# Fitting a minibinder to ribosomal protein uL18m

The binder covers a patch of large ribosomal subunit protein uL18m where strands, helices and loops meet, mixing nonpolar side chains with charged ones and exposed backbone. It is a 69-residue minibinder that faces this surface with an opening loop and two helices.

Target sequence: LPSLRLRVIRTNLHTEVLVEHRNGQVVVSASTQEWAIKQHLYSTKNVVACRSLGQVLAGRCLEAGISFVVLQMTPWEVTSQSMKELQDALTEGGVVLKEPRRIYE

Starting binder sequence: SNPYFKTKEALISHIISVIEEKRREYARLAAEKKAAGSKKDKERAKDEMKDIAKRIKNSRNYLSYVASQ

Co-folded model of the target and the binder:
Amino acid sequence: LPSLRLRVIRTNLHTEVLVEHRNGQVVVSASTQEWAIKQHLYSTKNVVACRSLGQVLAGRCLEAGISFVVLQMTPWEVTSQSMKELQDALTEGGVVLKEPRRIYE
Amino acid sequence: SNPYFKTKEALISHIISVIEEKRREYARLAAEKKAAGSKKDKERAKDEMKDIAKRIKNSRNYLSYVASQ
């Protein structure tokens, strides 16, 4: 079964978090470029920004009907405080970060 | 695959209703933009419309994914 995967994209100016299908098709996202998010941020790339993105993404996932997301991070991202805060915000918001389970089977 | 929704059809119906709600929000922002008294407020509404349009696209992508299962 195809699974939905969490992916993080960082640019010089902004951070974006995506939930996407394996084929690259995005189904949920949140970005520090969004006015509703950036208006509350001192910096768009720090730990606080990543926690804010996680909080927003969790709400959007649940709104969309998505509860299970596979963690997909590069090895050099896994250990950072920013990524830990993002993950914590997602799970505190109700999104399960692991391999999806077949509930119907 | 979502424990909140017992059937694929229920999830599809939910996603469709989310898209419709977002389309209504897009229309509300368009009216707000038209009624805005300052350039700053017009640009803010325009940016929010762009953001909501992206969220609509994402929800349509998810609908397509669910329907294909």

Every structure and binding outcome here is predicted by computer, and none is measured. Each variant makes one change to the incumbent, the best binder so far.

## 1. V18I

Binder V18, in the first helix, rests against target E63. Think of V18I as a neutral change for predicted binding. Isoleucine touches the same residue, so its extra methyl group seems to add nothing useful. The starting design remains the incumbent.

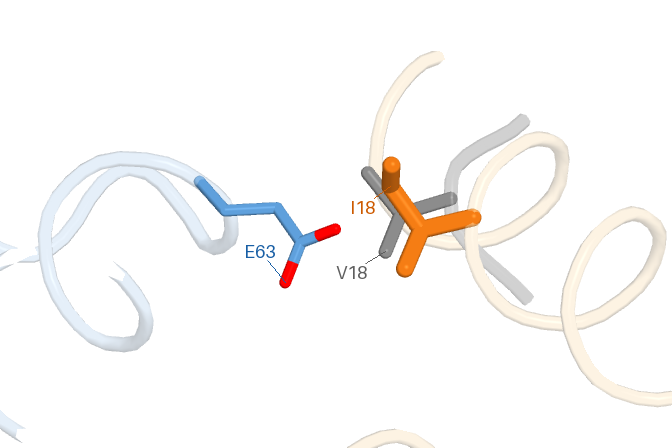
V18I beside target E63, with the old side chain gray, the new one orange and the target blue. Only one of the repeated predictions is pictured each time, with dashes for its possible hydrogen bonds; a bond that most other predictions lack is treated as absent in the text.

## 2. N2F

Binder N2, in the opening loop, hydrogen-bonds to the backbone of target G65. The thing to know about N2F is that it leaves the modelled strength of the interaction alone. Phenylalanine finds no lasting partner, which suggests that the lost bond is dispensable. N2 stays.

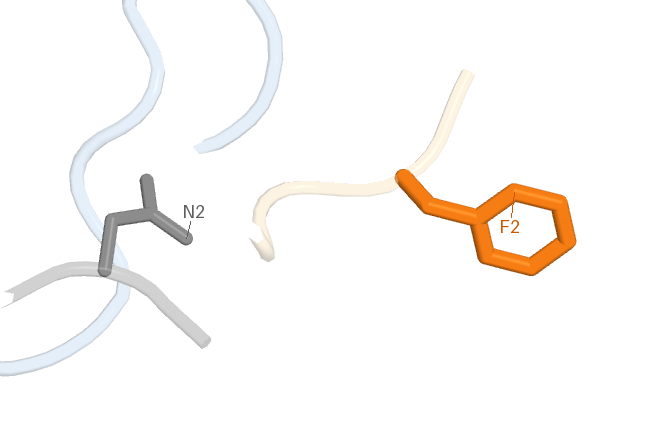
N2F, with the old binder overlaid on the new pose and no target residue near enough to draw.

## 3. K22A

Binder K22, in the first helix, forms a salt bridge with target E63. The K22A variant's predicted affinity sinks below the incumbent's. The binder can no longer be placed reliably, so its new contacts are unknown. Alanine cannot pair with a carboxylate, making the lost bridge the likely cause. K22 is retained.

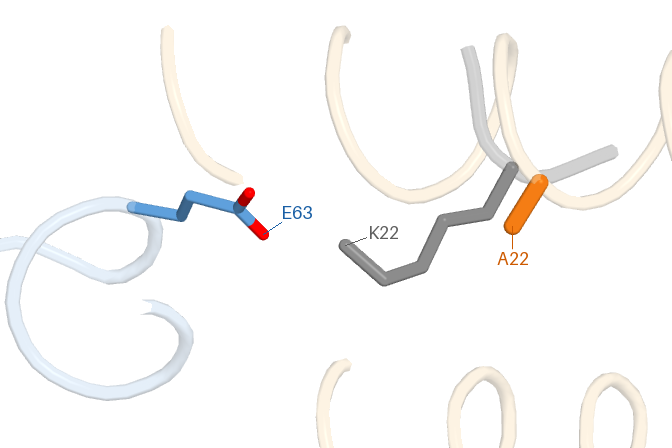
K22A beside target E63.

## 4. N61L

Binder N61, in the second helix, hydrogen-bonds to the backbone of target V26. With N61L in place, predicted binding falls sharply. No trustworthy arrangement of the complex emerges. Leucine is close to asparagine in size but has no polar group, so the missing hydrogen bond is a plausible explanation. N61 stays.

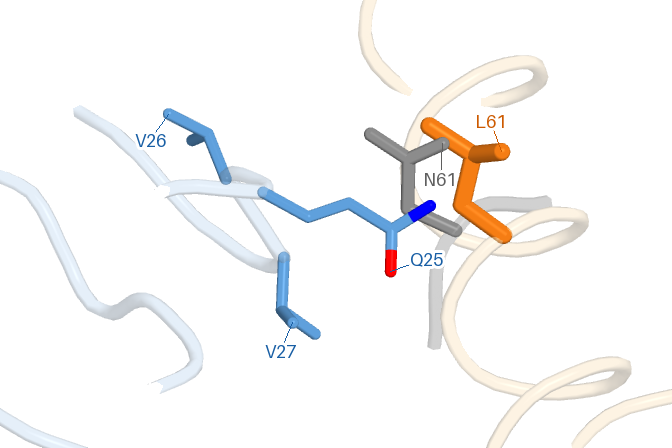
N61L with target Q25, V26 and V27.

## 5. R55Y

Binder R55, in the second helix, forms a salt bridge with target E63 while lying against the similarly charged target R60. If the binder is given R55Y, it is expected to bind the target worse. Tyrosine touches both residues and hydrogen-bonds to E63. These contacts do not clearly explain the decline, though a rigid ring may fit less comfortably than a flexible chain. The change is dropped.

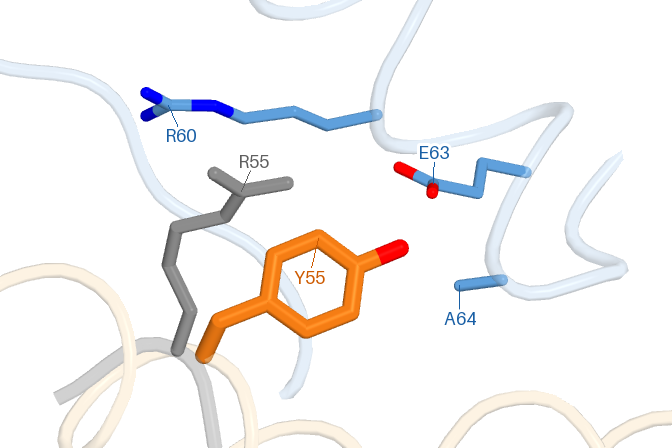
R55Y with target R60, E63 and A64.

## 6. Y65I

Binder Y65, near the end of the second helix, lies against target P2, L4 and H21. Think of Y65I as a large upgrade to predicted binding. Isoleucine keeps P2 and H21 but gives up L4. Since it gains no partner, the benefit may come from removing a bulky ring and letting the helix settle. This variant becomes the incumbent.

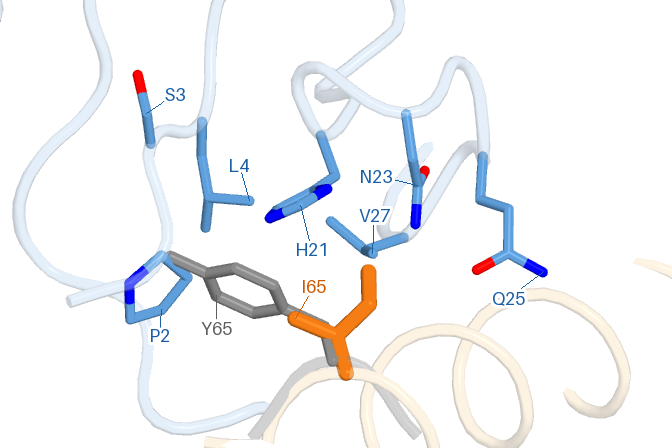
Y65I among target residues including P2, L4 and H21.

## 7. R55Q

In the new incumbent, binder R55 still lies against target R60 but shows no bridge to target E63. The thing to know about R55Q is that it leaves predicted affinity about where it is. Glutamine only grazes R60, so relief from charge repulsion may be offset by poorer packing. R55 stays.

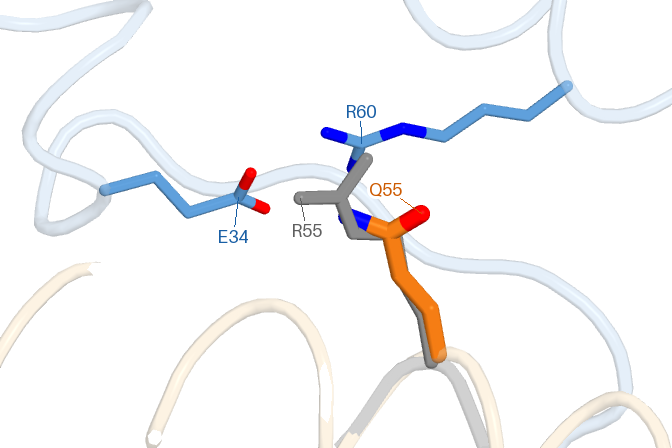
R55Q with target E34 and R60.

## 8. E48I

Binder E48, in the second helix, leans on target W35. The E48I variant's computed affinity stays level with the incumbent's. Isoleucine meets the same tryptophan, apparently offering it no more than the carbon stem of glutamate does. The change is not kept.

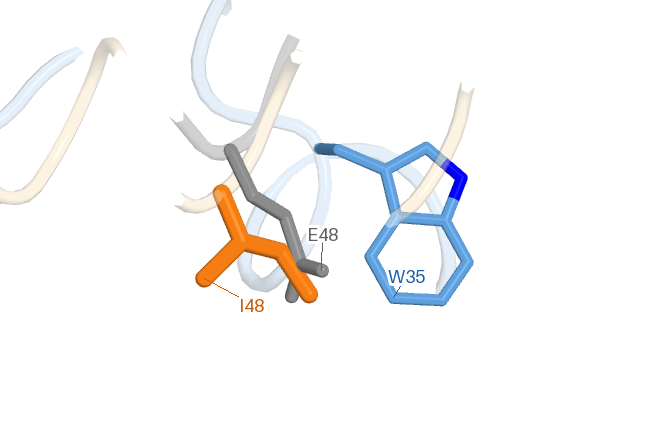
E48I beside target W35.

## 9. D47E

Binder D47, in the second helix, has no persistent contact with the target. With D47E in place, predicted binding stays level. The longer acid also finds no partner, which probably explains the result. Elsewhere, binder E21 comes near the like charge of target E63. D47 stays.

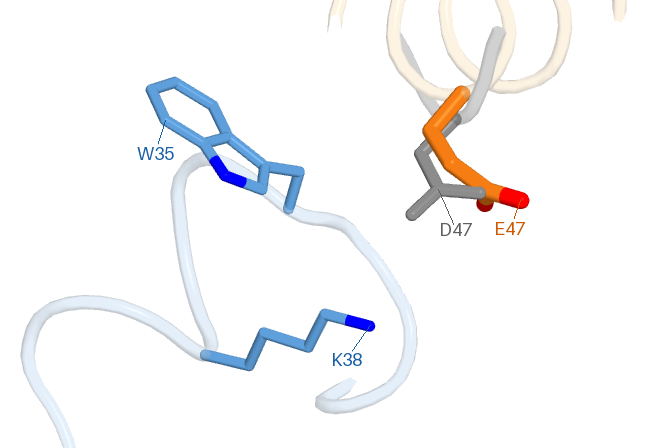
D47E with target W35 and K38.

## 10. N61Y

In the incumbent, binder N61 touches and hydrogen-bonds to target Q25, and also bonds to the backbone of target V26. If the binder is given N61Y, it is predicted to bind worse. Tyrosine still touches Q25 but makes neither bond. Meanwhile, binder Y62 reaches target L4, and binder E21 approaches target E63. Together with N61L, this suggests that the site needs asparagine's hydrogen bonding more than nonpolar surface. N61 is retained.

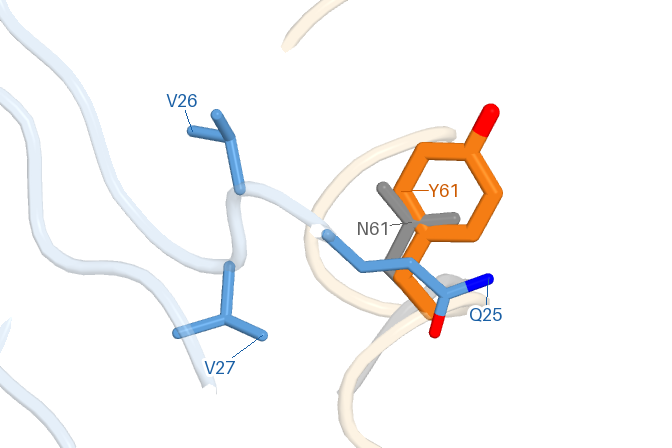
N61Y with target Q25, V26 and V27.

## 11. F5H

Binder F5, in the opening loop, sits against target G65. Think of F5H as neutral for modelled binding. Histidine holds no stable contact, so, as with N2F, the loop's hold on G65 appears to matter little. F5 stays.

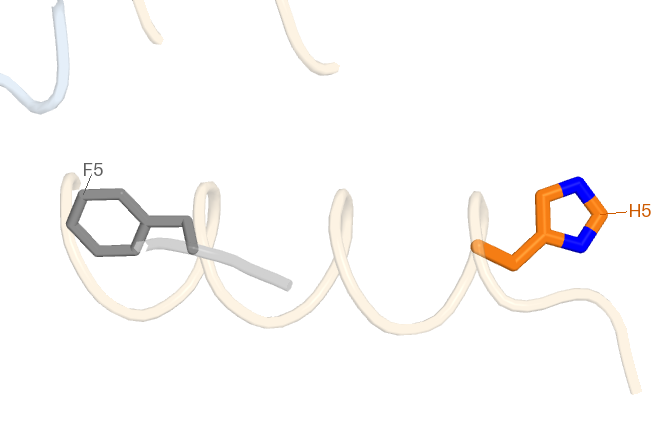
F5H, with the old binder overlaid on the new pose and no target residue within drawing range.

## 12. S59L

Binder S59, in the second helix, only brushes target V27. The thing to know about S59L is that it strengthens the predicted interaction. Leucine settles against target A64, as does binder Y62, while binder E21 moves near target E63. The larger, helix-friendly side chain probably fills nonpolar space that serine leaves open. This variant, which also carries Y65I, becomes the incumbent.

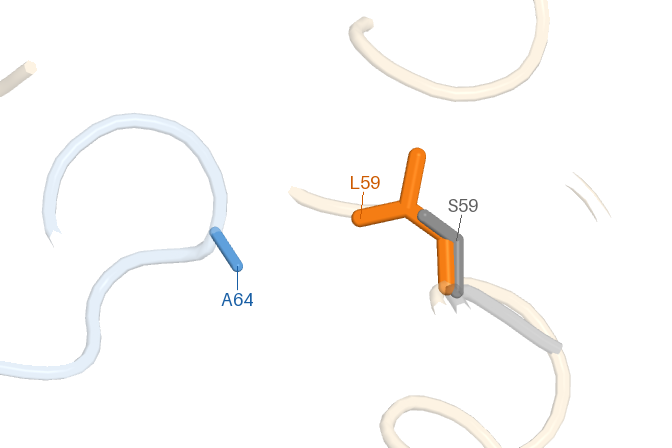
S59L beside target A64.

## 13. Y4Q

Binder Y4, in the opening loop, has no consistent partner on the target. The Y4Q variant's predicted affinity stays level with the incumbent's. Glutamine skims target G65, seemingly too lightly to matter. Y4 stays.

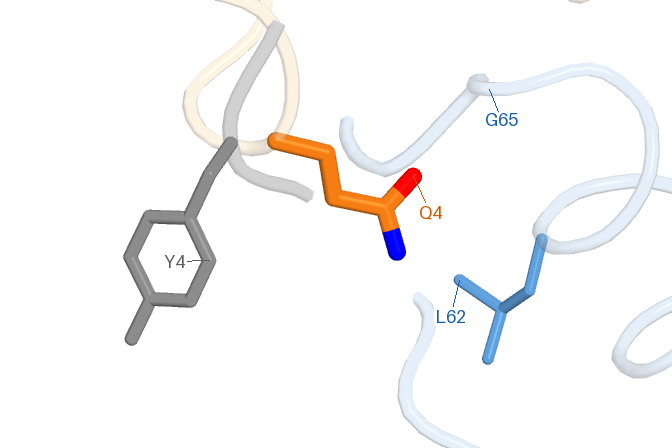
Y4Q with target L62 and G65.

## 14. R55Q

In the present incumbent, binder R55 lies against target R60 and again forms a salt bridge with target E63. With R55Q in place, computed binding holds steady. Glutamine keeps the R60 contact but loses the bridge, and binder E21 no longer sits near E63. Lost attraction and lost repulsion may roughly cancel. The result also suggests that losing the bridge is not enough to explain R55Y. R55 remains.

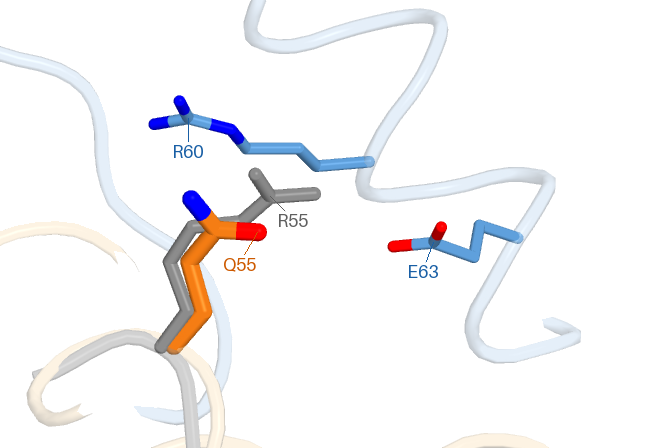
R55Q with target R60 and E63.

## 15. S1N

Binder S1, at the tip of the opening loop, makes glancing contact with target L62 and E63. If the binder is given S1N, it is expected to bind no differently. Asparagine keeps no regular contact, consistent with a loose chain end that contributes little. S1 stays.

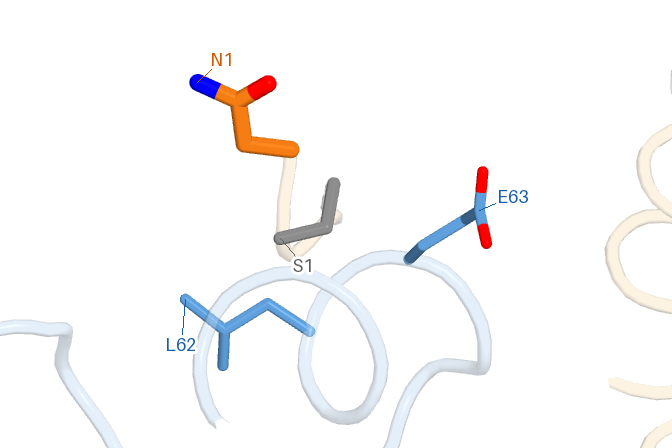
S1N with target L62 and E63.

## 16. E48Y

Binder E48 still rests on target W35. Think of E48Y as a neutral change for predicted binding. Tyrosine keeps W35, reaches target A36 and hydrogen-bonds to target Q39. These added contacts bring no evident benefit, perhaps because they merely replace interactions with water. The change is set aside.

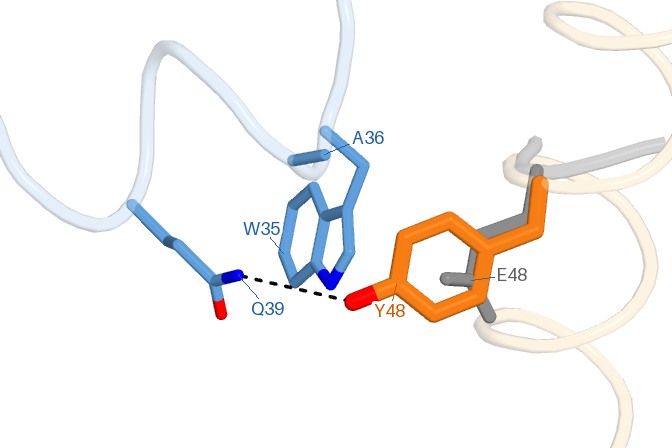
E48Y with target W35, A36 and Q39.

## 17. I65A

Binder I65 touches target P2 and H21. The thing to know about I65A is that it leaves modelled affinity essentially alone. Alanine retains only H21. That so small a residue suffices supports the inference that Y65I helps mainly by removing tyrosine. I65 stays.

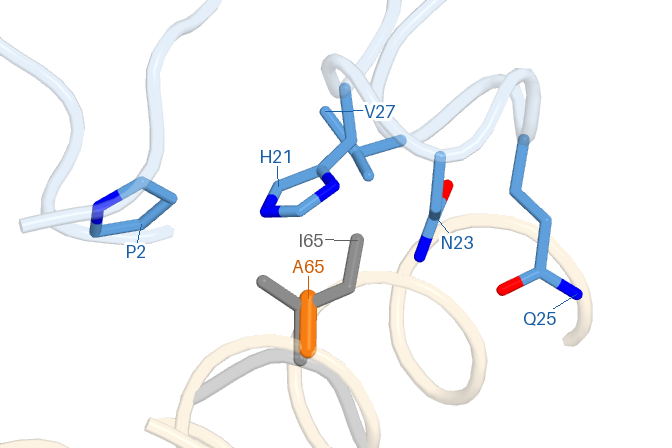
I65A among target residues including P2, H21 and V27.

## 18. D51L

Binder D51, in the second helix, lies against target E34, another acid, and hydrogen-bonds to the backbone of target W35. The D51L variant's predicted affinity stays level with the incumbent's. Leucine touches E34 without repulsion, but the hydrogen bond disappears and binder R44 loses contact with W35. The gain and losses plausibly balance, and D51 stays.

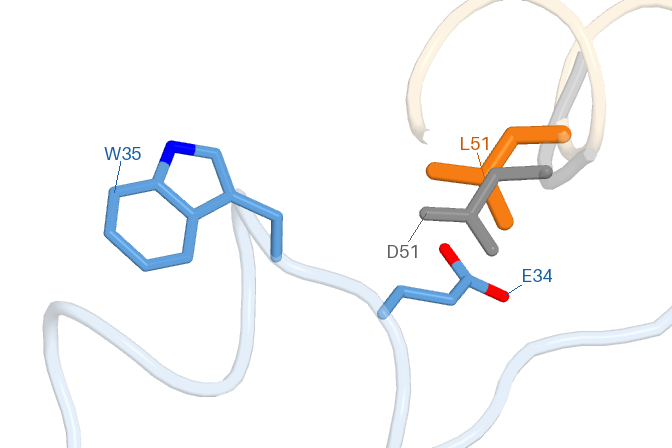
D51L with target E34 and W35.

## What this target wants from a binder

The best design carries Y65I and S59L, and is predicted to bind far better than the start, with a confidently modelled interface.

Final binder sequence: SNPYFKTKEALISHIISVIEEKRREYARLAAEKKAAGSKKDKERAKDEMKDIAKRIKNLRNYLSIVASQ

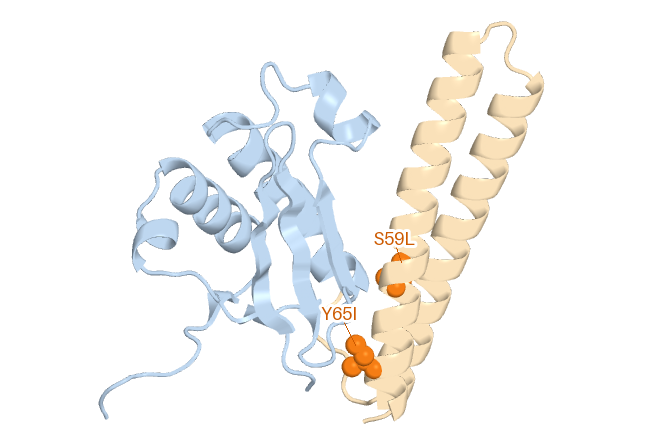
The final complex, with the target pale blue, the binder pale orange and the side chains that differ from the start as orange spheres.

The predictions favor keeping two polar anchors on the binder: lysine at 22 to pair with target E63, and asparagine at 61 to bond to the backbone of target V26. They also favor a nonpolar side chain such as leucine at 59, against target A64, and a compact aliphatic one at 65, beside target H21. Binder H14, K54, N58 and Y62 contact the target in both the starting and final designs, but no variant tests their importance.

The binder's opening loop and positions 18, 47, 48 and 51 tolerate the changes tried, without predicted gain. Position 55 accepts either arginine or glutamine, both flexible and polar.

The predictions argue against tyrosine at binder positions 55, 61 and 65, against leucine at 61, and against trimming the lysine at 22 to alanine. On this surface they favor preserving the polar anchors and matching each nonpolar side chain to the room available.